# A minibinder for Sphingomonas Cas5

We begin with a 70-residue minibinder that lays two helices and their neighbouring loops against the CRISPR-associated protein Cas5 from Sphingomonas. Nothing here has been assayed: every structure and every effect on binding is a model's prediction.

Our starting design: MILDRDGKNRIAVERLISNKDLSKEEKLSAFILKFESIDTEFVKKLRKEFLKALGFTEEDYEKEKEKLIK

Our target: MSFRLRVQGPRACFPRPEFRRDQISYDVIPPFVARAIFNAIYCRSAMRWHIDAIQVLNPIRFIEERSPNRRLLLAEPHYLIDGHFSVKANANAAQFTKMFLRNARRKQYAATPFLGMPEYSAEIDLIEEEDDLVAPLNMHPGSLDLGWLALDLEEGARPNMQYFRAIMEDGRISVPPLGSNALAC

Backbone model:
């Protein structure tokens, strides 16, 4: 079963780690941050969220913040994020669905959601019907190469951030499963 | 001030060149990771400026790229 969230805010910062203390955002929300938003709504130890796709609804624009911190921020991030969860054996998937939907509908989250850093508030709307969407114009016609984007941490004895080449097709980024198209970092 | 991707990328390259936390070689690696897959004339211009500013050759760039992107 797939779930769709509309996620937006005035600003975001998803810092690229290769710039160390210079907080330079990725051009779009990375999937592992999108997963953290699903976790903030509802998560249990017997379940794991997976991000399937990210649709970028606004033009990709940036703000230079020089004080108090030197940051390159995303301006007006606005996304549709598709995700699903997997469950461990004998876990009650129907109960997890019920609790996720309840928390998402009531906007009563297990943790405070944010866009990269806690100071950048995330506004979340659960999308349950197609007519709940304002059918947006395709703000990103064609293909846009966004470069290497952080995907997620692989589970195991040595969790490492995996990366994927994010190519946006008509505003949509298909997110690969963990362990495919990754750089060894 | 609101920037497009080219404006953001120019500032990012300027900050990378002047970054005091990174070695010259780490700066090259960071540039490659951010920009190697982006094939626009603006980014090609930024690459030339970056390599000149740090004293790298195109050969240095290609060798490091091969090490990072396997």
């Amino acid at each position: 079963m797939s779930f769709r969230l509309r996620v937006q805010g005035p600003r975001a910062c998803f810092p690229r780690p290769e710039f160390r203390r210079d907080q330079i955002s990725y051009d779009v929300i990375p999937p592992f941050v999108a997963r953290a938003i699903f976790n903030a709504i509802y998560c249990r130890s017997a379940m794991r969220w997976h991000i399937d796709a990210i649709q970028v609804l606004n033009p990709i624009r940036f703000i230079e913040e020089r004080s108090p911190n030197r940051r390159l921020l995303l301006a007006e991030p606005h996304y549709l994020i598709d995700g699903h969860f997997s469950v461990k054996a004998n876990a009650n998937a129907a109960q997890f669905t019920k609790m996720f939907l309840r928390n998402a509908r009531r906007k009563q989250y297990a943790a405070t959601p944010f866009l990269g850093m806690p100071e950048y508030s995330a506004e979340i709307d659960l999308i349950e019907e197609e007519d709940d969407l304002v059918a947006p114009l395709n703000m990103h016609p064609g293909s846009l190469d966004l470069g290497w984007l952080a995907l997620d941490l692989e589970e195991g004895a040595r969790p490492n951030m995996q990366y994927f080449r994010a190519i946006m097709e008509d505003g949509r980024i298909s997110v690969p499963p963990l362990g495919s198209n990754a750089l060894a970092c | 001030m609101i920037l497009d991707r080219d404006g953001k990328n120019r500032i990012a390259v300027e900050r990378l060149i002047s970054n005091k936390d990174l070695s010259k070689e780490e700066k090259l690696s960071a540039f490659i990771l951010k920009f190697e897959s982006i094939d626009t004339e603006f980014v090609k211009k930024l690459r030339k400026e970056f390599l000149k500013a740090l004293g790298f050759t195109e050969e240095d760039y290609e060798k490091e790229k091969e090490k990072l992107i396997k």

The binder's opening loop makes a backbone hydrogen bond with target Phe62. From its first helix, Arg5 and Lys8 form salt bridges with target Asp27. The next loop meets target Arg20 and Arg21, the second helix rests on target Arg16, Glu18 and Phe19, and the tail reaches target Trp148. Each round mutates the incumbent, our best design so far, and only an improvement is carried forward.

1. Versus the incumbent, p.Ile69Met is predicted to bind about equally well. In the binder's tail, isoleucine rests against target Trp148, while the more flexible methionine finds no steady partner. That contact appears to count for little here, and we keep the starting design.

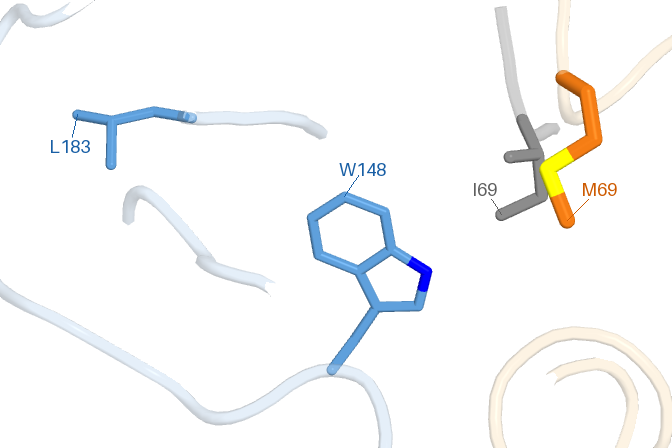
Here is p.Ile69Met, with the old side chain gray, the new one orange, and target Trp148 and Leu183 blue. The close-ups each come from a single predicted structure, whose polar contacts are dashed; the text counts only contacts that most of the models share.

2. With p.Asp4Trp in place, the binder plausibly binds worse, according to the model. Aspartate in the opening loop only grazes the target, whereas tryptophan lies against target Pro59 and Arg61, and binder Met1 gains a backbone hydrogen bond to target Glu64. These added contacts do not explain the decline. Aspartate stays.

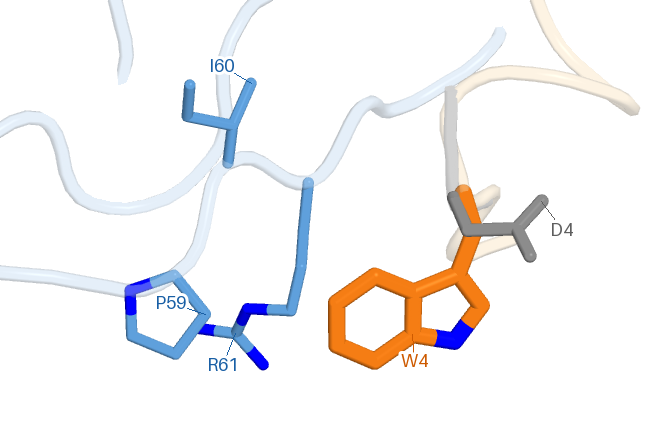
We see p.Asp4Trp with target Pro59, Ile60 and Arg61.

3. With p.Lys34Phe and p.Ser37Thr, the binder is predicted to outperform the incumbent, and we adopt both. Position 34, on the second helix, still touches target Arg16 and Phe19, but no longer holds a positive charge beside the arginine. In the following loop, threonine keeps serine's contact with target Arg165 and adds target Trp148. Either less repulsion or extra packing could be responsible.

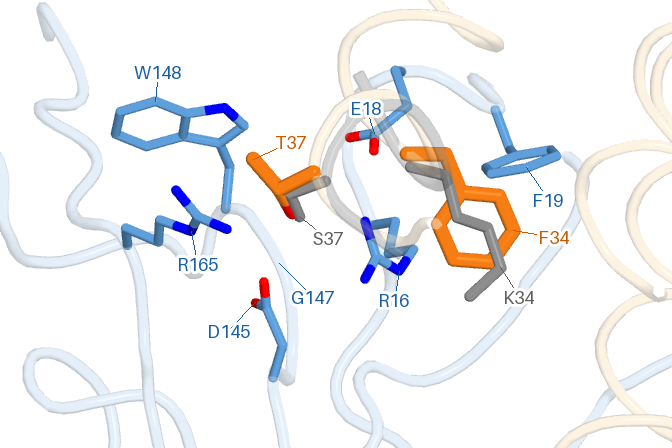
Here p.Lys34Phe and p.Ser37Thr appear with target Arg16, Phe19, Trp148 and Arg165.

4. Next come p.Asp4Asn and p.Arg5Tyr, and predicted binding holds. Binder position 4 remains peripheral. On the first helix, tyrosine replaces the salt bridge to target Asp27 with a hydrogen bond and still covers target Ile60 and Phe62. A charge at position 5 thus seems dispensable, though neither mutation is kept.

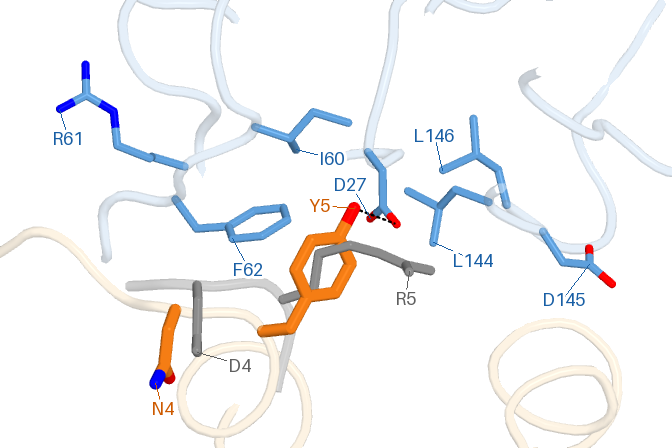
This view shows p.Asp4Asn and p.Arg5Tyr with target Asp27, Ile60 and Phe62.

5. If the binder takes p.Arg15Leu and p.Phe34Trp, its complex is expected to form about as readily. Leucine on the first helix gives up a salt bridge to target Glu64 but also removes a positive charge near target Arg70, effects that may cancel. The larger ring at 34 extends to target Ile24. The incumbent stands.

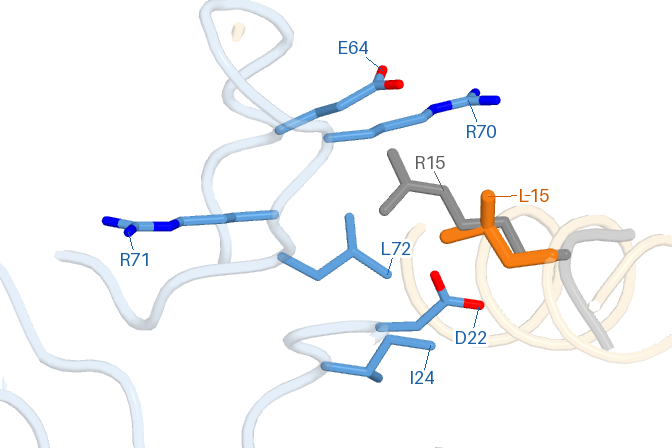
We see p.Arg15Leu with target Ile24, Glu64 and Arg70.

6. Together, p.Ile2Met, p.Arg5Leu and p.Leu33Asp seem to hurt predicted binding badly. Binder position 2 trades target Ile63 for Ala75, and leucine at 5 offers target Asp27 neither a salt bridge nor a hydrogen bond. On the second helix, aspartate brings a negative charge to the fringe of target Glu18. Any of these might be costly, and we discard all three.

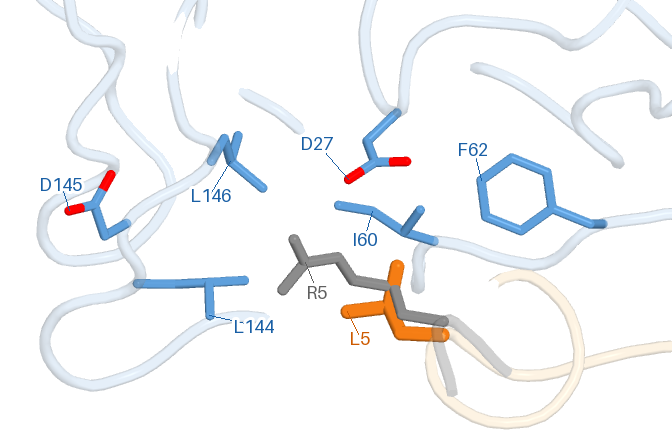
Here is p.Arg5Leu with target Asp27, Ile60 and Phe62.

7. Against the incumbent, p.Glu26Arg binds about equally well in the model. This second-helix position goes from a salt bridge with target Arg20 to a like charge beside it. We might expect a penalty, but perhaps water screens these flexible side chains. Glutamate stays.

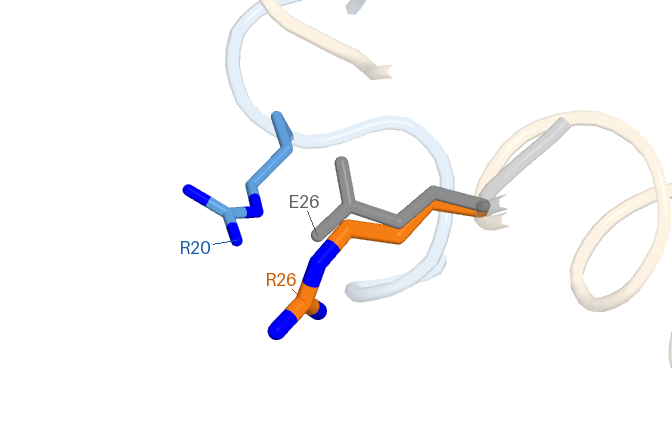
This view shows p.Glu26Arg with target Arg20.

8. With p.Leu3Ile, p.Arg15Lys and p.Phe34Glu, the model suggests better binding, and all three go forward. Binder position 3 keeps its backbone hydrogen bond to target Phe62. Lysine at 15 exchanges the salt bridge to target Glu64 for a hydrogen bond to the backbone of target Arg70. Glutamate at 34 preserves the packing and pairs with target Arg16, an appealing explanation that this round alone cannot isolate.

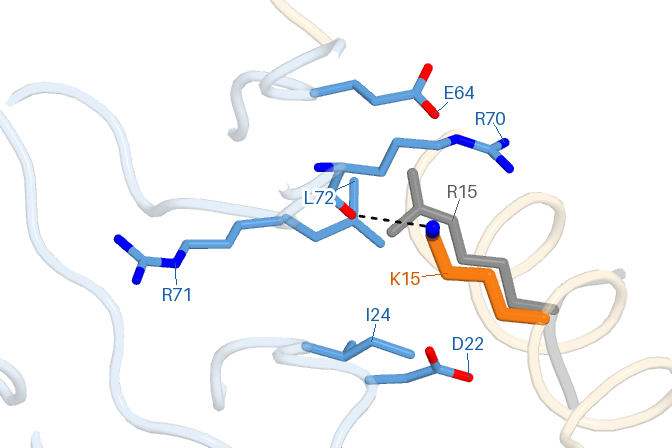
Here p.Arg15Lys appears with target Ile24, Glu64 and Arg70.

9. Carrying p.Asp21Gly, p.Leu33Val and p.Ile69Phe, the binder is predicted to underperform the incumbent. Glycine, in the loop after the first helix, forfeits the salt bridge to target Arg21. Valine falls short of leucine's packing against target Glu18, Trp148 and Tyr163. Phenylalanine in the tail reaches target Trp148 and Leu183, apparently without compensating, so we keep none.

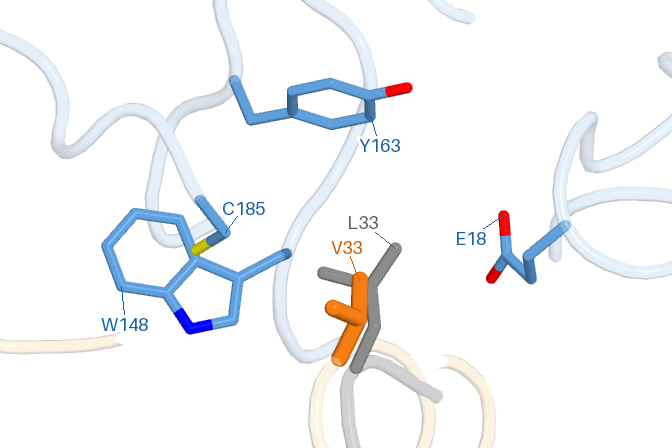
We see p.Leu33Val with target Glu18, Trp148 and Tyr163.

10. We turn to p.Ile3Tyr, p.Lys8Glu and p.Asp21Glu, and predicted binding worsens greatly. The model cannot place this binder reliably, so we have only the old contacts: binder Ile3 with target Phe62, Lys8 with target Asp27, and Asp21 with target Arg21. Reversing the charge facing Asp27 is a reasonable suspect, but it is not isolated. The incumbent remains.

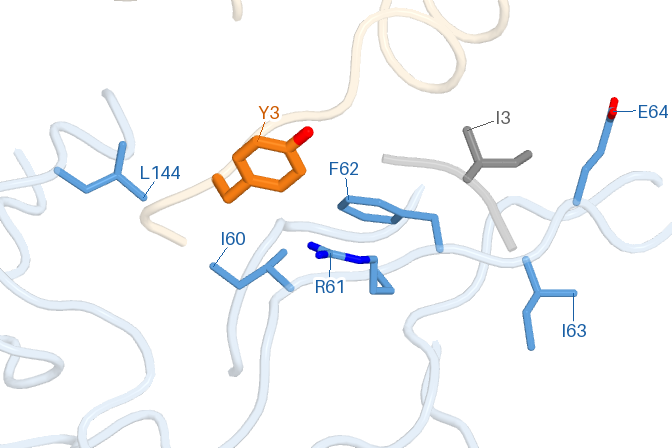
Here p.Ile3Tyr is laid onto the earlier design's pose, with target Arg61, Phe62 and Ile63.

11. If the binder undergoes p.Ile2Val and p.Glu34Arg, its complex is expected to form less readily. The smaller valine loses touch with target Ile63. Arginine finds a salt bridge to target Asp27, but turns attraction to target Arg16 into likely repulsion. Either mutation could account for the loss, and both are dropped.

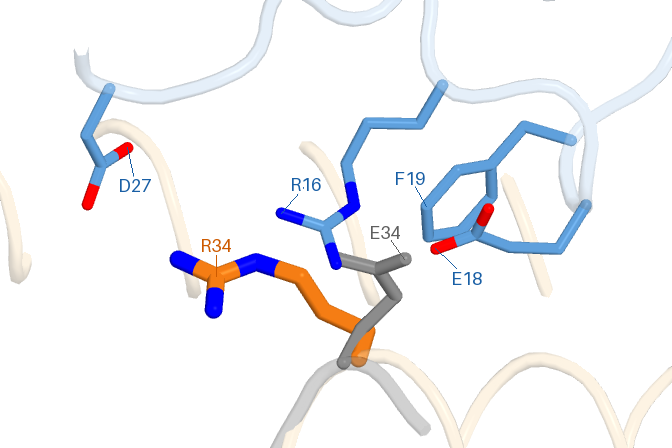
This view shows p.Glu34Arg with target Arg16, Phe19 and Asp27.

12. On its own, p.Glu34Phe seems to hurt binding in the model. Phenylalanine still lies against target Arg16 and Phe19 but cannot make the salt bridge, and neighbouring binder Leu33 loses some packing. This reversal isolates part of round 8: in this setting glutamate is preferred to phenylalanine, and it stays.

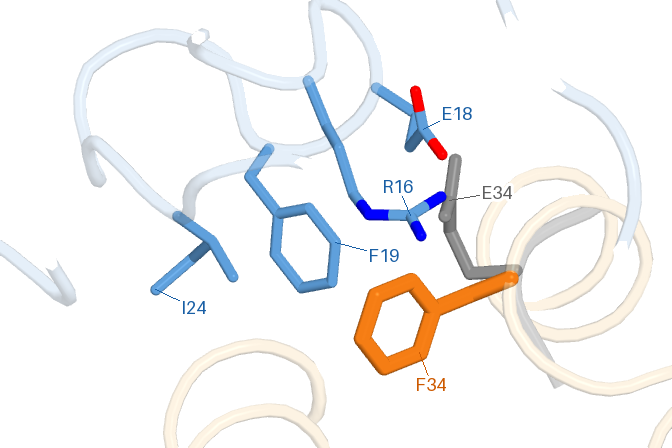
Here is p.Glu34Phe with target Arg16, Glu18 and Phe19.

13. Versus the incumbent, p.Leu22Phe is predicted to bind far worse. The ring keeps leucine's contact with target Arg20 and adds target Glu18. In the same binder loop, however, Asn19 loses its hydrogen bond to the backbone of target Phe19, and Asp21 stops packing against target Arg20. The extra bulk may unseat a closely fitted loop, and we retain leucine.

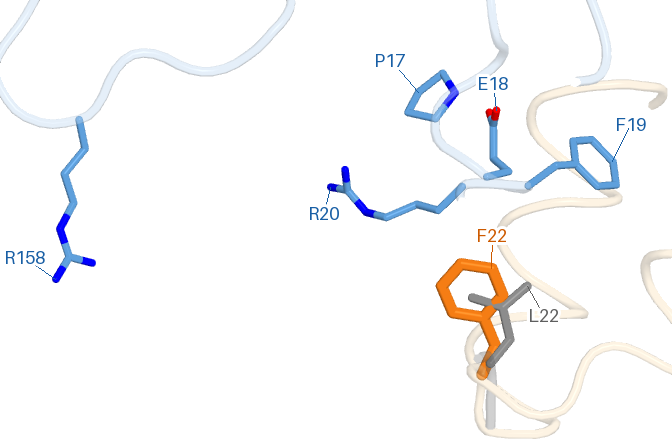
We see p.Leu22Phe with target Glu18, Phe19 and Arg20.

14. With p.Lys8Glu and p.Thr37Glu in place, the model suggests much weaker binding. No dependable arrangement emerges. Previously, lysine paired with target Asp27 and threonine rested on target Gly147 and Arg165. Sharing p.Lys8Glu with round 10 strengthens our suspicion of that charge reversal, although neither round tests it alone. We discard the pair.

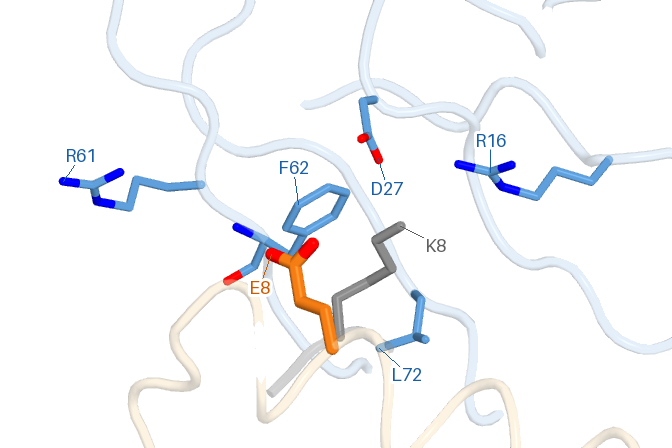
Here p.Lys8Glu is laid onto the earlier design's pose, with target Arg16, Asp27 and Phe62.

15. With p.Glu34Met, the binder is predicted to outperform the incumbent, and replaces it. Methionine gives up the salt bridge but still packs against target Arg16 and Phe19, with no negative charge beside target Glu18. Nearby, binder Glu36 and Thr37 gain hydrogen bonds to target Trp148 and Asp145, respectively. Between opposite charges, a flexible neutral chain may fit better than either a charge or a rigid ring.

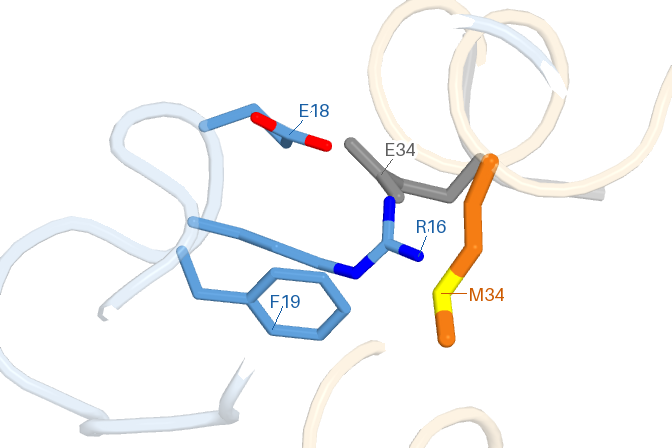
This view shows p.Glu34Met with target Arg16, Glu18 and Phe19.

16. Now we consider p.Met1Gln, p.Leu16Phe and p.Leu68Thr, and predicted binding worsens. Binder positions 1 and 68 hardly engage the target before or after. Phenylalanine on the first helix meets target Phe19, as leucine does, but binder Asn19 and Asp21 lose hydrogen bonds to target Phe19 and Arg20. Bulk may again be disturbing that loop, though no mutation is isolated. None is kept.

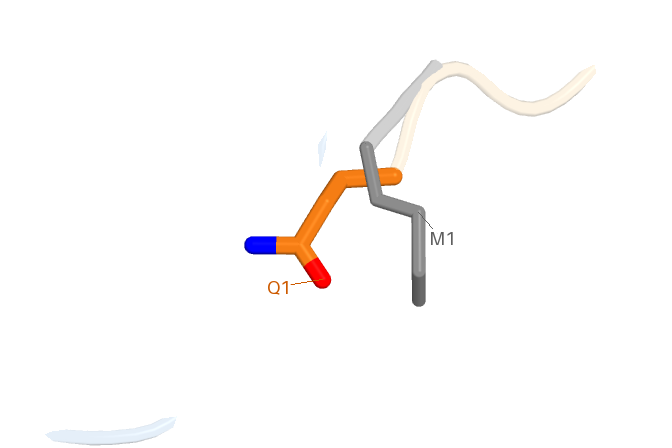
Here is p.Met1Gln, with no target residue near enough to draw.

17. If the binder takes p.Lys15Arg, p.Phe35Tyr and p.Ile69Phe, its complex is expected to form about as readily. Arginine preserves the salt bridge that lysine now makes with target Glu64. Position 35, on the second helix, has no steady target partner either way, and the tail still touches target Trp148 and Leu183. Similar chemistry seems to do similar work, and the incumbent stands.

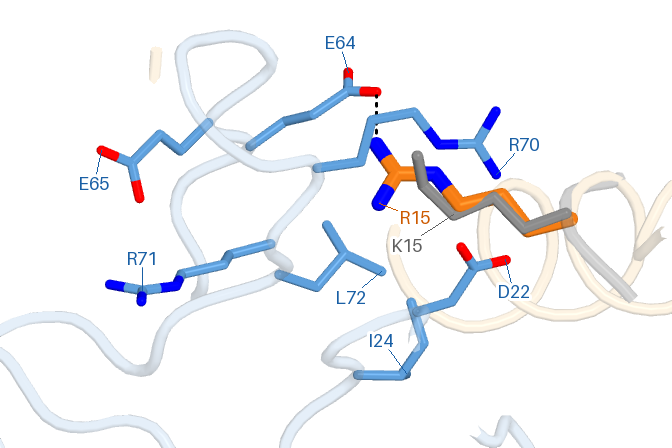
We see p.Lys15Arg with target Ile24, Glu64 and Arg70.

18. Taken together, p.Ile3Leu, p.Leu33Ile and p.Met34Ala seem not to matter for predicted binding. Position 3 keeps its hold on target Phe62. Isoleucine at 33 loses target Trp148 and Tyr163, while alanine retains only target Phe19. New packing elsewhere, including binder Phe35 against target Phe19, may compensate. We leave the incumbent unchanged.

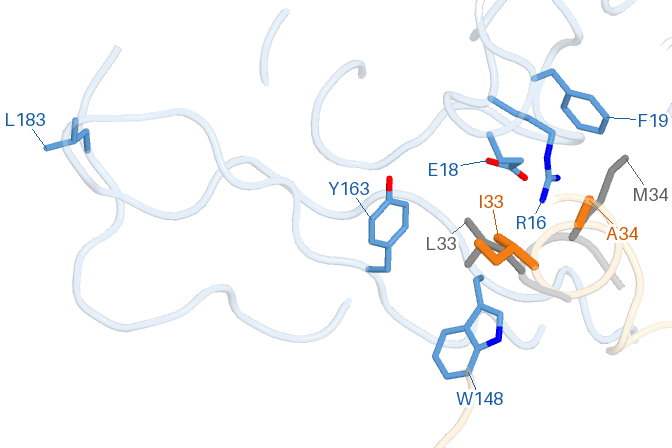
Here p.Leu33Ile and p.Met34Ala appear with target Arg16, Phe19, Trp148 and Tyr163.

Our best design is therefore the one from round 15, predicted to bind far better than the start, in a confidently modelled complex. It carries p.Leu3Ile, p.Arg15Lys, p.Lys34Met and p.Ser37Thr.

Its sequence: MIIDRDGKNRIAVEKLISNKDLSKEEKLSAFILMFETIDTEFVKKLRKEFLKALGFTEEDYEKEKEKLIK

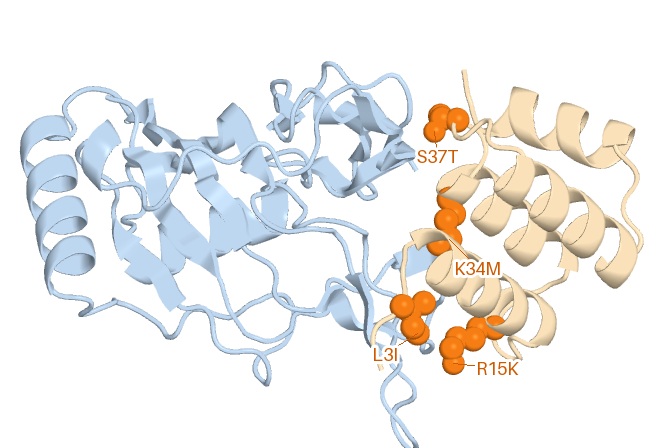
The whole final complex shows the target in pale blue, the binder in pale orange, and side chains that differ from the start as orange spheres.

So what does this target want? The predictions favor a flexible, uncharged side chain at binder position 34, against target Arg16 and Phe19. In single mutations, methionine beats glutamate and glutamate beats phenylalanine, while alanine is tolerated in combination. They also favor leucine over a bulky ring at 22, beside target Arg20.

The remaining preferences are inferred from combined mutations. The predictions favor binder Lys8 facing target Asp27, joined by a hydrogen-bond donor at 5. Along the target strand around Phe62, they favor isoleucine at 2 and leucine or isoleucine at 3. Binder Asp21 suits target Arg21, while Leu33 and Thr37 suit the patch around target Trp148. Binder positions 15, 26 and 69 look forgiving. What the predictions discourage is an acid at 8, a positive charge at 34, and aromatic bulk crowding the loop that runs from binder Asn19 to Leu22.